# Mutating an antibody Fv against an Acinetobacter GrpB family protein

The target is a GrpB family protein from Acinetobacter: MLEALQQDDVAIQWVVKNAQWQSFLIFRDRLLKNQNLVMAYNQLKHDSQHLSMDKYRCKKAKFIESVLNQT

The starting Fv, numbered sequentially along each chain: VH: QVQLVQSGAEVKKPGASVKVSCKASGYTLTVNFIHWVRQAPGQGLEWMGYILPNFDIKKYAQNFQDRVTMTRDTSISTAYMELSRLRSDDTAVYYCARLGSSEDLMTQLLYWGQGTTVTVSS VL: DIVMSQSPSSLSASVGDRVTITCKSSQSLLHSAIGKNFLAWYQQKPGKSPKLLIYWASTRESGVPDRFSGSGSGTDFTLTISSLQPEDFATYYCQQNRGPITFGQGTKLEIK

Predicted complex (target, then binder):
């Protein structure tokens, strides 16, 4: 039971991690091609200096999702 | 299909403010920068800044930093550029512009509004 | 800010001529990691909004005639019109976006 669950859990984690890694690479590549996005991302970080880490991470996640959902 | 329609011409006195609107329609990106560019009579294009409406992220050109404010009304897909403390050399055509929708064109100002003439005179 | 200098400021030419407009930036526009120059060319006719011609220094936008071509890399760029047509009477601008957008001062092309 424990070993089979760990193997399934590891396989699921690998799929999730790989999908997140692919999304990060796409996000990075889009920023490399678009200086407006780089400036906006840097401005987001700067404007978030006074926010809690949780609020900052939420804003960051929304920005990343928006960049990734560009068709 | 993407269209940018700007508000009509304005005549202002020195010291006043002007607020120009830019309404977007058609297909849009989820990350859709609205840039503002002006052109004084007989002069070249001058970038003023951008707003990223969904995130209230703004970047202003240094020359306009203390006089320009860019805002958005999300309910009507409209961006605004307000320029305060107007001077006669602010007389210009003011354009809004948007990026293209394809991977290669999302970095380029492909769609332009028709322009808004602002005249600042005594 | 990256300064963009265009040359010439104005130019008179005849239909059929080959026209060359140059643009020089104060800093390199090449992003070495992706091998692209962040340089675009725009055409603006009197009373009209600017129109994108060339992006990535050398890529022609859809619907732009083949006679328009862009070249150059780093700090030196050229727009060439291989056989000038009457409808090419306009002002041409280069524009960089390696940093906050700046435009060249423009080149007014007049047809004799």
């Amino acid at each position: 039971m424990l070993e089979a669950l760990q193997q399934d859990d590891v396989a699921i984690q690998w799929v999730v991690k790989n999908a997140q890694w692919q999304s990060f690479l796409i996000f990075r590549d889009r920023l490399l091609k678009n200086q407006n996005l780089v400036m906006a991302y840097n401005q987001l970080k700067h404007d978030s200096q006074h926010l809690s880490m949780d609020k900052y991470r939420c804003k960051k996640a929304k920005f990343i999702e928006s960049v990734l959902n560009q068709t | 299909q993407v269209q940018l329609v700007q508000s009509g011409a304005e005549v202002k006195k020195p010291g006043a403010s002007v607020k120009v609107s830019c309404k977007a329609s058609g297909y849009t990106l989820t990350v859709n920068f609205i840039h503002w560019v002006r052109q004084a009579p007989g002069q070249g294009l001058e970038w003023m800044g951008y707003i990223l409406p969904n995130f209230d992220i703004k970047k202003y050109a240094q020359n306009f930093q203390d006089r320009v404010t860019m805002t958005r009304d999300t309910s009507i897909s409209t961006a605004y550029m307000e320029l305060s403390r107007l001077r006669s050399d602010d007389t210009a055509v003011y354009y809004c512009a948007r990026l293209g929708s394809s991977e290669d064109l999302m970095t380029q100002l492909l769609y332009w509004g028709q322009g808004t003439t602002v005249t600042v005179s005594s | 800010d990256i300064v963009m200098s265009q040359s010439p400021s104005s130019l008179s030419a005849s239909v059929g001529d080959r026209v060359t407009i140059t643009c020089k930036s104060s800093q390199s526009l090449l992003h070495s990691a992706i091998g692209k120059n962040f340089l675009a060319w725009y055409q603006q006719k009197p009373g009209k909004s600017p129109k994108l011609l060339i992006y990535w220094a050398s890529t022609r936008e859809s619907g732009v005639p083949d006679r328009f071509s862009g070249s150059g890399s780093g700090t030196d760029f050229t727009l060439t019109i291989s056989s000038l047509q009457p409808e090419d009477f306009a002002t041409y601008y280069c524009q960089q976006n390696r940093g906050p957008i700046t435009f060249g001062q423009g080149t007014k092309l007049e047809i004799k």

Every statement about binding here comes from a prediction, and structures and outcomes alike are computed rather than measured.

## Heavy-chain V31Y

Q: What does heavy-chain V31Y do in CDR-H1?

A: The calculation disfavors it. Neither this candidate nor the starting design has a reliable pose, so contacts cannot explain why.

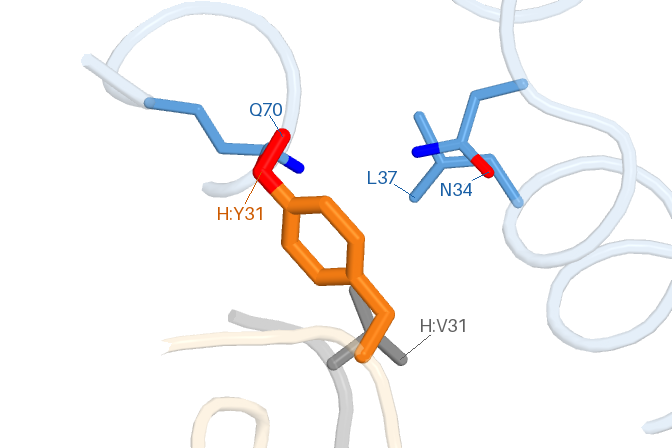
Heavy-chain V31Y, with the old binder overlaid on the new pose, shows the old side chain in gray, the new in orange and target N34, L37 and Q70 in blue. These views use one predicted model apiece and draw its polar contacts as dashes; a bond that most other predictions lack is treated as absent in the text.

## Light-chain N97S

Q: How does light-chain N97S fare in CDR-L3?

A: The predicted effect is negative. A small hydroxyl replaces the amide, and the Fv's placement remains uncertain.

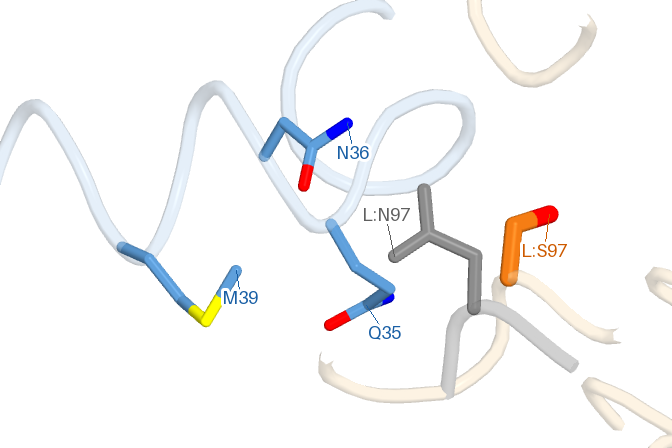
Light-chain N97S with target Q35, N36 and M39.

## Light-chain N97T

Q: What about the branched alternative, light-chain N97T?

A: It is also disfavored, with no dependable contacts to interpret. The starting design remains the current lead.

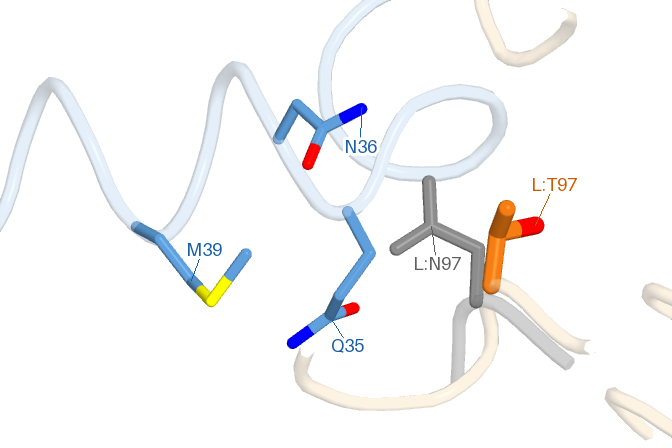
Light-chain N97T with target Q35, N36 and M39.

## Heavy-chain V31I

Q: What happens when heavy-chain V31I adds a carbon in CDR-H1?

A: The calculation favors it, and it becomes the current lead. A credible pose emerges, with the isoleucine against target L37, F63, S66, V67 and Q70 and its backbone hydrogen-bonded to Q70. This largely nonpolar helical patch may need more bulk than valine offers, yet suit tyrosine's large, polar-tipped ring poorly.

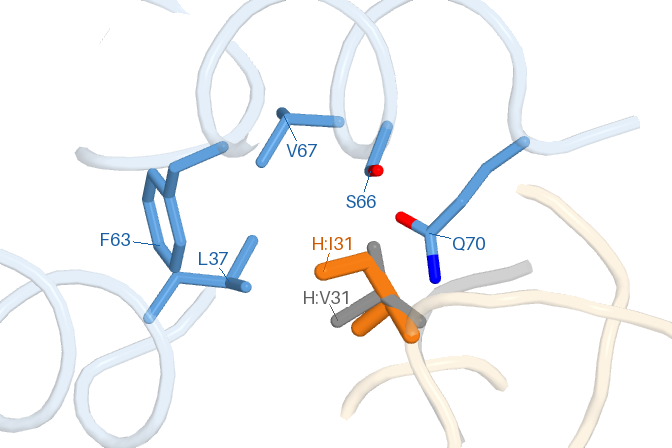
Heavy-chain V31I with target L37, F63, S66, V67 and Q70.

## Heavy-chain L29Y and F33P, light-chain F38W

Q: How do heavy-chain L29Y and F33P in CDR-H1 combine with light-chain F38W in CDR-L1?

A: By the model, this candidate is far less likely to bind. In the current lead, heavy-chain L29 grazes target Q70, heavy-chain F33 rests on target N36, L37 and A40, and light-chain F38 meets target K33 and Q35. The pose becomes unreliable, but no single mutation can be blamed.

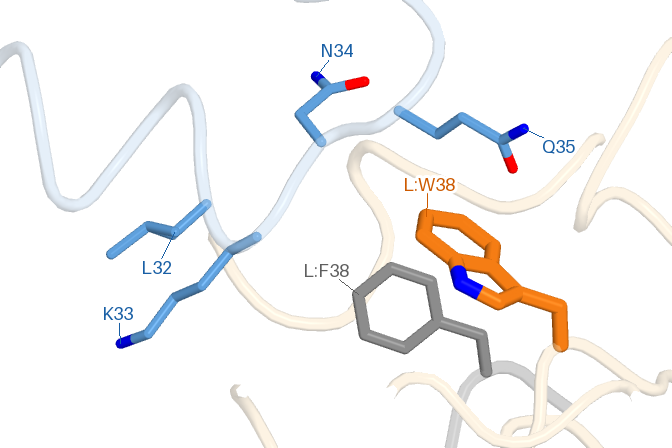
Light-chain F38W with target L32, K33, N34 and Q35.

## Heavy-chain E103P

Q: What follows when heavy-chain E103P puts proline in CDR-H3?

A: The predicted effect is negative. The glutamate forms salt bridges with target R30 and K33, despite sitting near the like-charged D29. Proline cannot make these bridges, which may be why the pose turns uncertain.

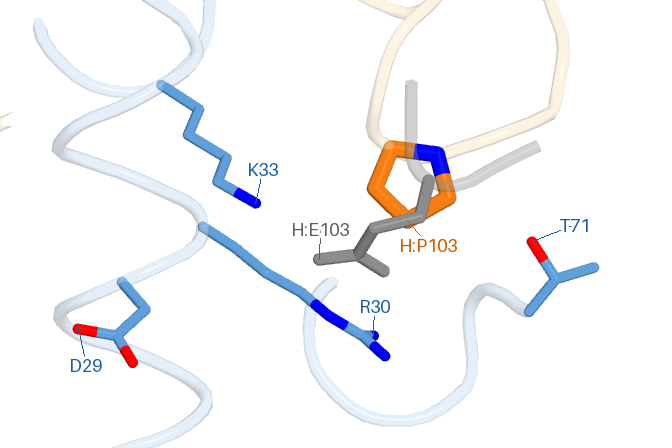
Heavy-chain E103P with target D29, R30, K33 and T71.

## Heavy-chain K58T

Q: How does the model treat heavy-chain K58T in CDR-H2?

A: The predicted effect is neutral, so lysine stays. Both side chains only brush target Q43, suggesting a peripheral position. Elsewhere, heavy-chain Y50 loses its contact with target M39.

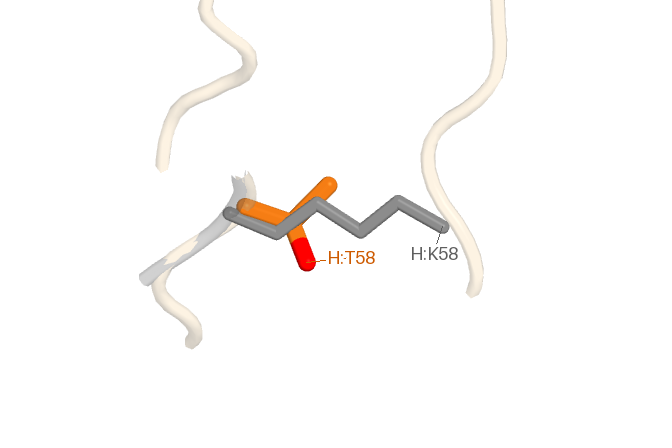
Heavy-chain K58T, with no target residue near enough to draw.

## Heavy-chain I31N

Q: What does the polar mutation heavy-chain I31N do in CDR-H1?

A: The calculation strongly disfavors it. Isoleucine's fit against the patch around target L37, F63 and V67 gives way to an unresolved pose. Asparagine is similar in size, so the loss of nonpolar character is the likely cause.

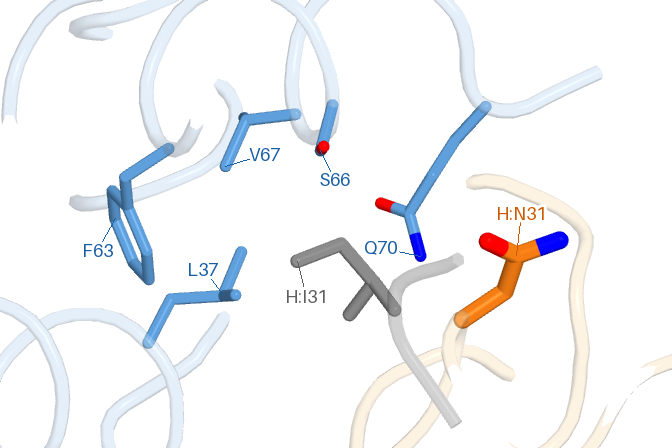
Heavy-chain I31N, overlaid on the earlier pose, with target L37, F63, S66, V67 and Q70.

## Heavy-chain I57V

Q: What happens when heavy-chain I57V removes a carbon in CDR-H2?

A: Binding becomes less likely, by the model. Isoleucine lies against target A40, Q43 and L44, while the valine candidate has no trustworthy placement. The shorter side chain may cover this helix less well.

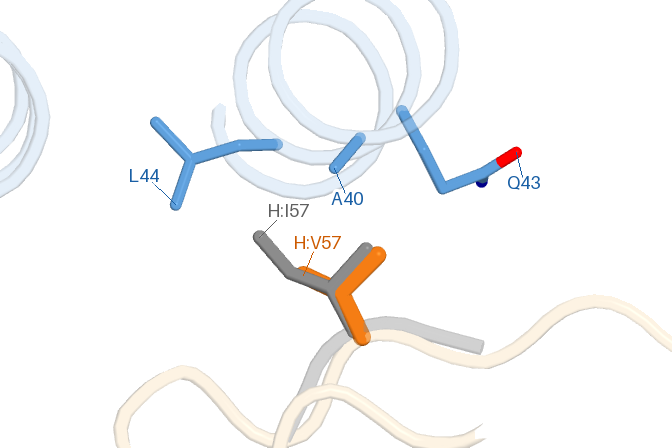
Heavy-chain I57V with target A40, Q43 and L44.

## Light-chain I34W

Q: How does light-chain I34W fare in CDR-L1?

A: The predicted effect is strongly negative. Isoleucine nestles against target L32 and K33, and with tryptophan the model finds no convincing arrangement. The indole may be too large here.

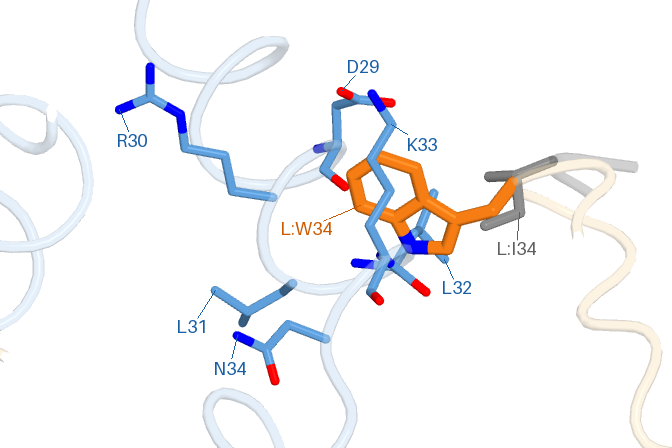
Light-chain I34W, overlaid on the earlier pose, with target D29 through N34.

## Light-chain H31Q

Q: What comes of trading a ring for an amide with light-chain H31Q in CDR-L1?

A: It is favored by the calculation and joins the current lead. Both residues merely skim target L32, but light-chain A33 now packs against that leucine. Meanwhile, hydrogen bonds from heavy-chain T30 to target S66 and from the heavy-chain I31 backbone to target Q70 disappear. These mixed changes do not clearly explain the gain.

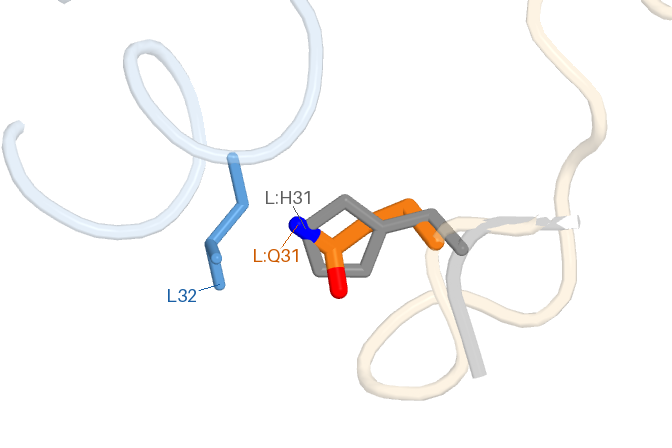
Light-chain H31Q with target L32.

## Light-chain I101Y

Q: What does light-chain I101Y do in CDR-L3?

A: The prediction is essentially unchanged, and isoleucine stays. It has no lasting target contact, whereas tyrosine packs against and hydrogen-bonds to target N36. Heavy-chain L29 and T30 also gain contacts with target Q70 and S66, respectively. However, light-chain N97 loses its own hydrogen bond to target N36, perhaps offsetting these additions.

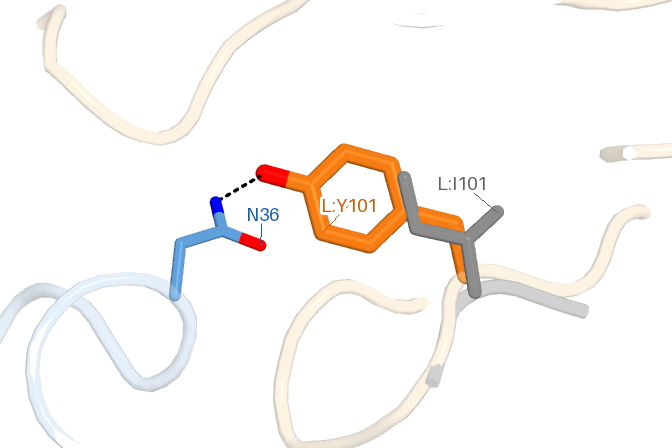
Light-chain I101Y with target N36.

## Light-chain F38Y

Q: What happens when light-chain F38Y adds a hydroxyl in CDR-L1?

A: Binding is about as likely by the model, so phenylalanine remains. Both rings touch target Q35. Tyrosine gives up packing against target K33 but hydrogen-bonds to Q35 and the L32 backbone, apparently an even trade.

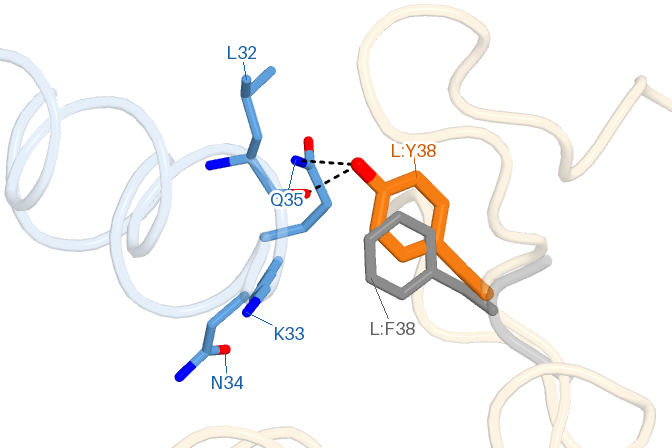
Light-chain F38Y with target L32, K33, N34 and Q35.

## Heavy-chain F33N

Q: How does heavy-chain F33N fare in CDR-H1?

A: It is heavily disfavored by the calculation. Phenylalanine covers target N36, L37 and A40, and the asparagine candidate cannot be placed reliably. A small amide probably cannot replace that broad nonpolar surface.

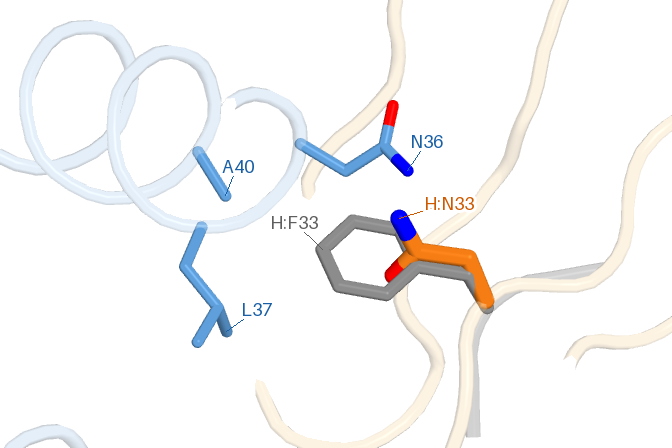
Heavy-chain F33N, overlaid on the earlier pose, with target N36, L37 and A40.

## Light-chain A33R

Q: What follows when light-chain A33R adds a charge to CDR-L1?

A: The calculation is indifferent, and alanine stays. Either residue packs against target L32, and arginine finds no salt-bridge partner.

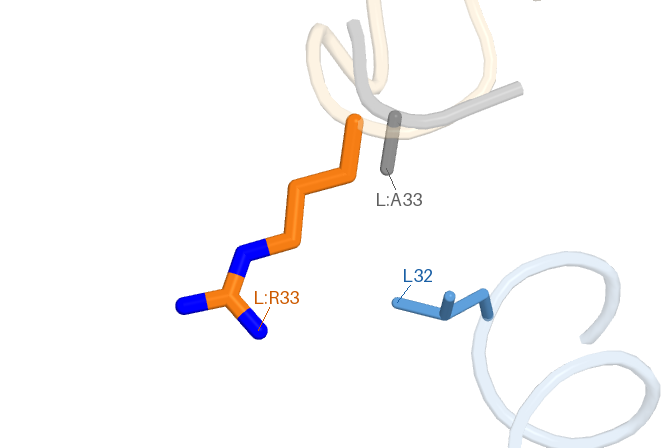
Light-chain A33R with target L32.

## Heavy-chain Y27N

Q: What does heavy-chain Y27N do in CDR-H1?

A: Its predicted effect is neutral, and it is not kept. Neither residue consistently reaches the target, although heavy-chain T30 regains its hydrogen bond to target S66.

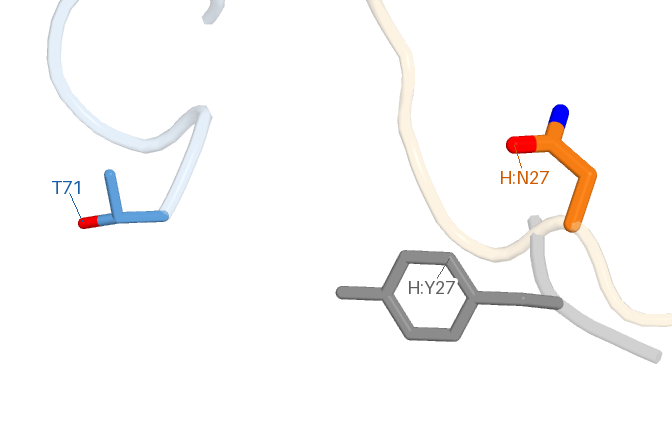
Heavy-chain Y27N with target T71.

## Heavy-chain L99I, E103P and M106Q

Q: How do heavy-chain L99I, E103P and M106Q fare together in CDR-H3?

A: The predicted effect is positive, and all three enter the current lead. Heavy-chain position 99 loses faint contacts with target N34 and N36. Heavy-chain Q106 hydrogen-bonds to target N34, replacing methionine's backbone bond there and its packing against target Q70.

Heavy-chain P103 rests against target R30, shedding both glutamate's salt bridges and its repulsion from target D29. Heavy-chain D104 now forms a salt bridge with target K33, which may explain why proline is tolerated here though disfavored alone earlier. Heavy-chain T30 also bonds to target S66 again. This candidate alone cannot assign credit among the mutations.

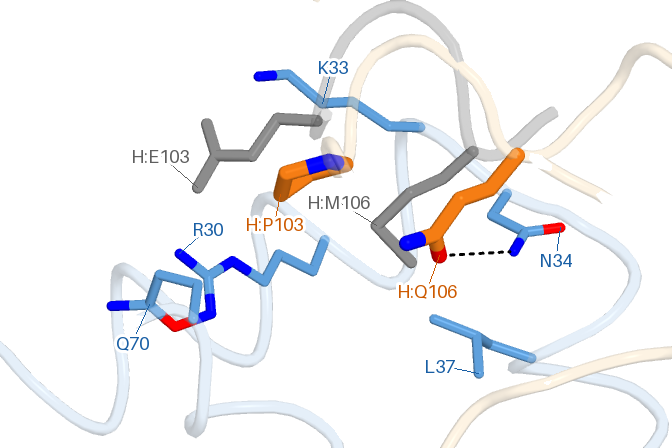
Heavy-chain M106Q and E103P with target R30, K33, N34, L37 and Q70.

## Heavy-chain Q106M

Q: What happens when heavy-chain Q106M returns methionine to CDR-H3?

A: The candidate is less likely to bind, by the model, so glutamine stays. Methionine packs against target L37 and Q70 but hydrogen-bonds to target N34 only through backbone. This isolates a contribution from glutamine, whose amide probably better suits that polar loop residue.

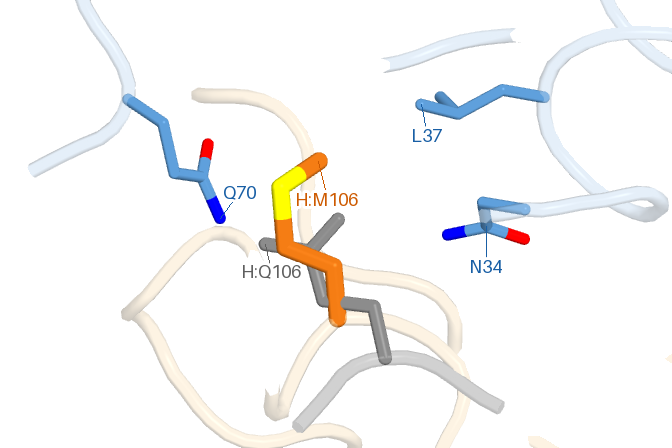
Heavy-chain Q106M with target N34, L37 and Q70.

## The final design

The best design carries heavy-chain V31I, L99I, E103P and M106Q with light-chain H31Q. The calculation favors it strongly over the start, with moderate confidence in the predicted interface.

Its sequence: VH: QVQLVQSGAEVKKPGASVKVSCKASGYTLTINFIHWVRQAPGQGLEWMGYILPNFDIKKYAQNFQDRVTMTRDTSISTAYMELSRLRSDDTAVYYCARIGSSPDLQTQLLYWGQGTTVTVSS VL: DIVMSQSPSSLSASVGDRVTITCKSSQSLLQSAIGKNFLAWYQQKPGKSPKLLIYWASTRESGVPDRFSGSGSGTDFTLTISSLQPEDFATYYCQQNRGPITFGQGTKLEIK

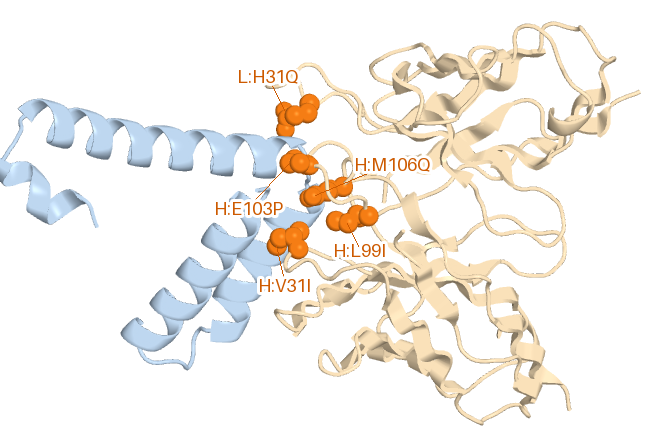
The whole final complex shows the target in pale blue, the binder in pale orange and the side chains changed from the start as orange spheres.

## What this target wants

The predictions favor nonpolar side chains against the target's helices: heavy-chain I31 on target L37, S66 and V67, heavy-chain F33 on target N36, L37 and A40, heavy-chain I57 on target A40, Q43 and L44, and light-chain I34 on target L32 and K33. Heavy-chain F55 also covers target K62, F63 and S66, though no mutation tests it.

Polar partners complete the modelled interface. Heavy-chain Q106 pairs with target N34, light-chain N97 with target N36, and the acidic heavy-chain D104 with target K33. Extra hydrogen bonds bring no predicted gain in the candidates where they displace other contacts.

The predictions argue against asparagine at heavy-chain 31 or 33, valine at heavy-chain 31 or 57, and methionine at heavy-chain 106. They also disfavor small hydroxyl side chains at light-chain 97 and the bulky rings tried at heavy-chain 31 and light-chain 34.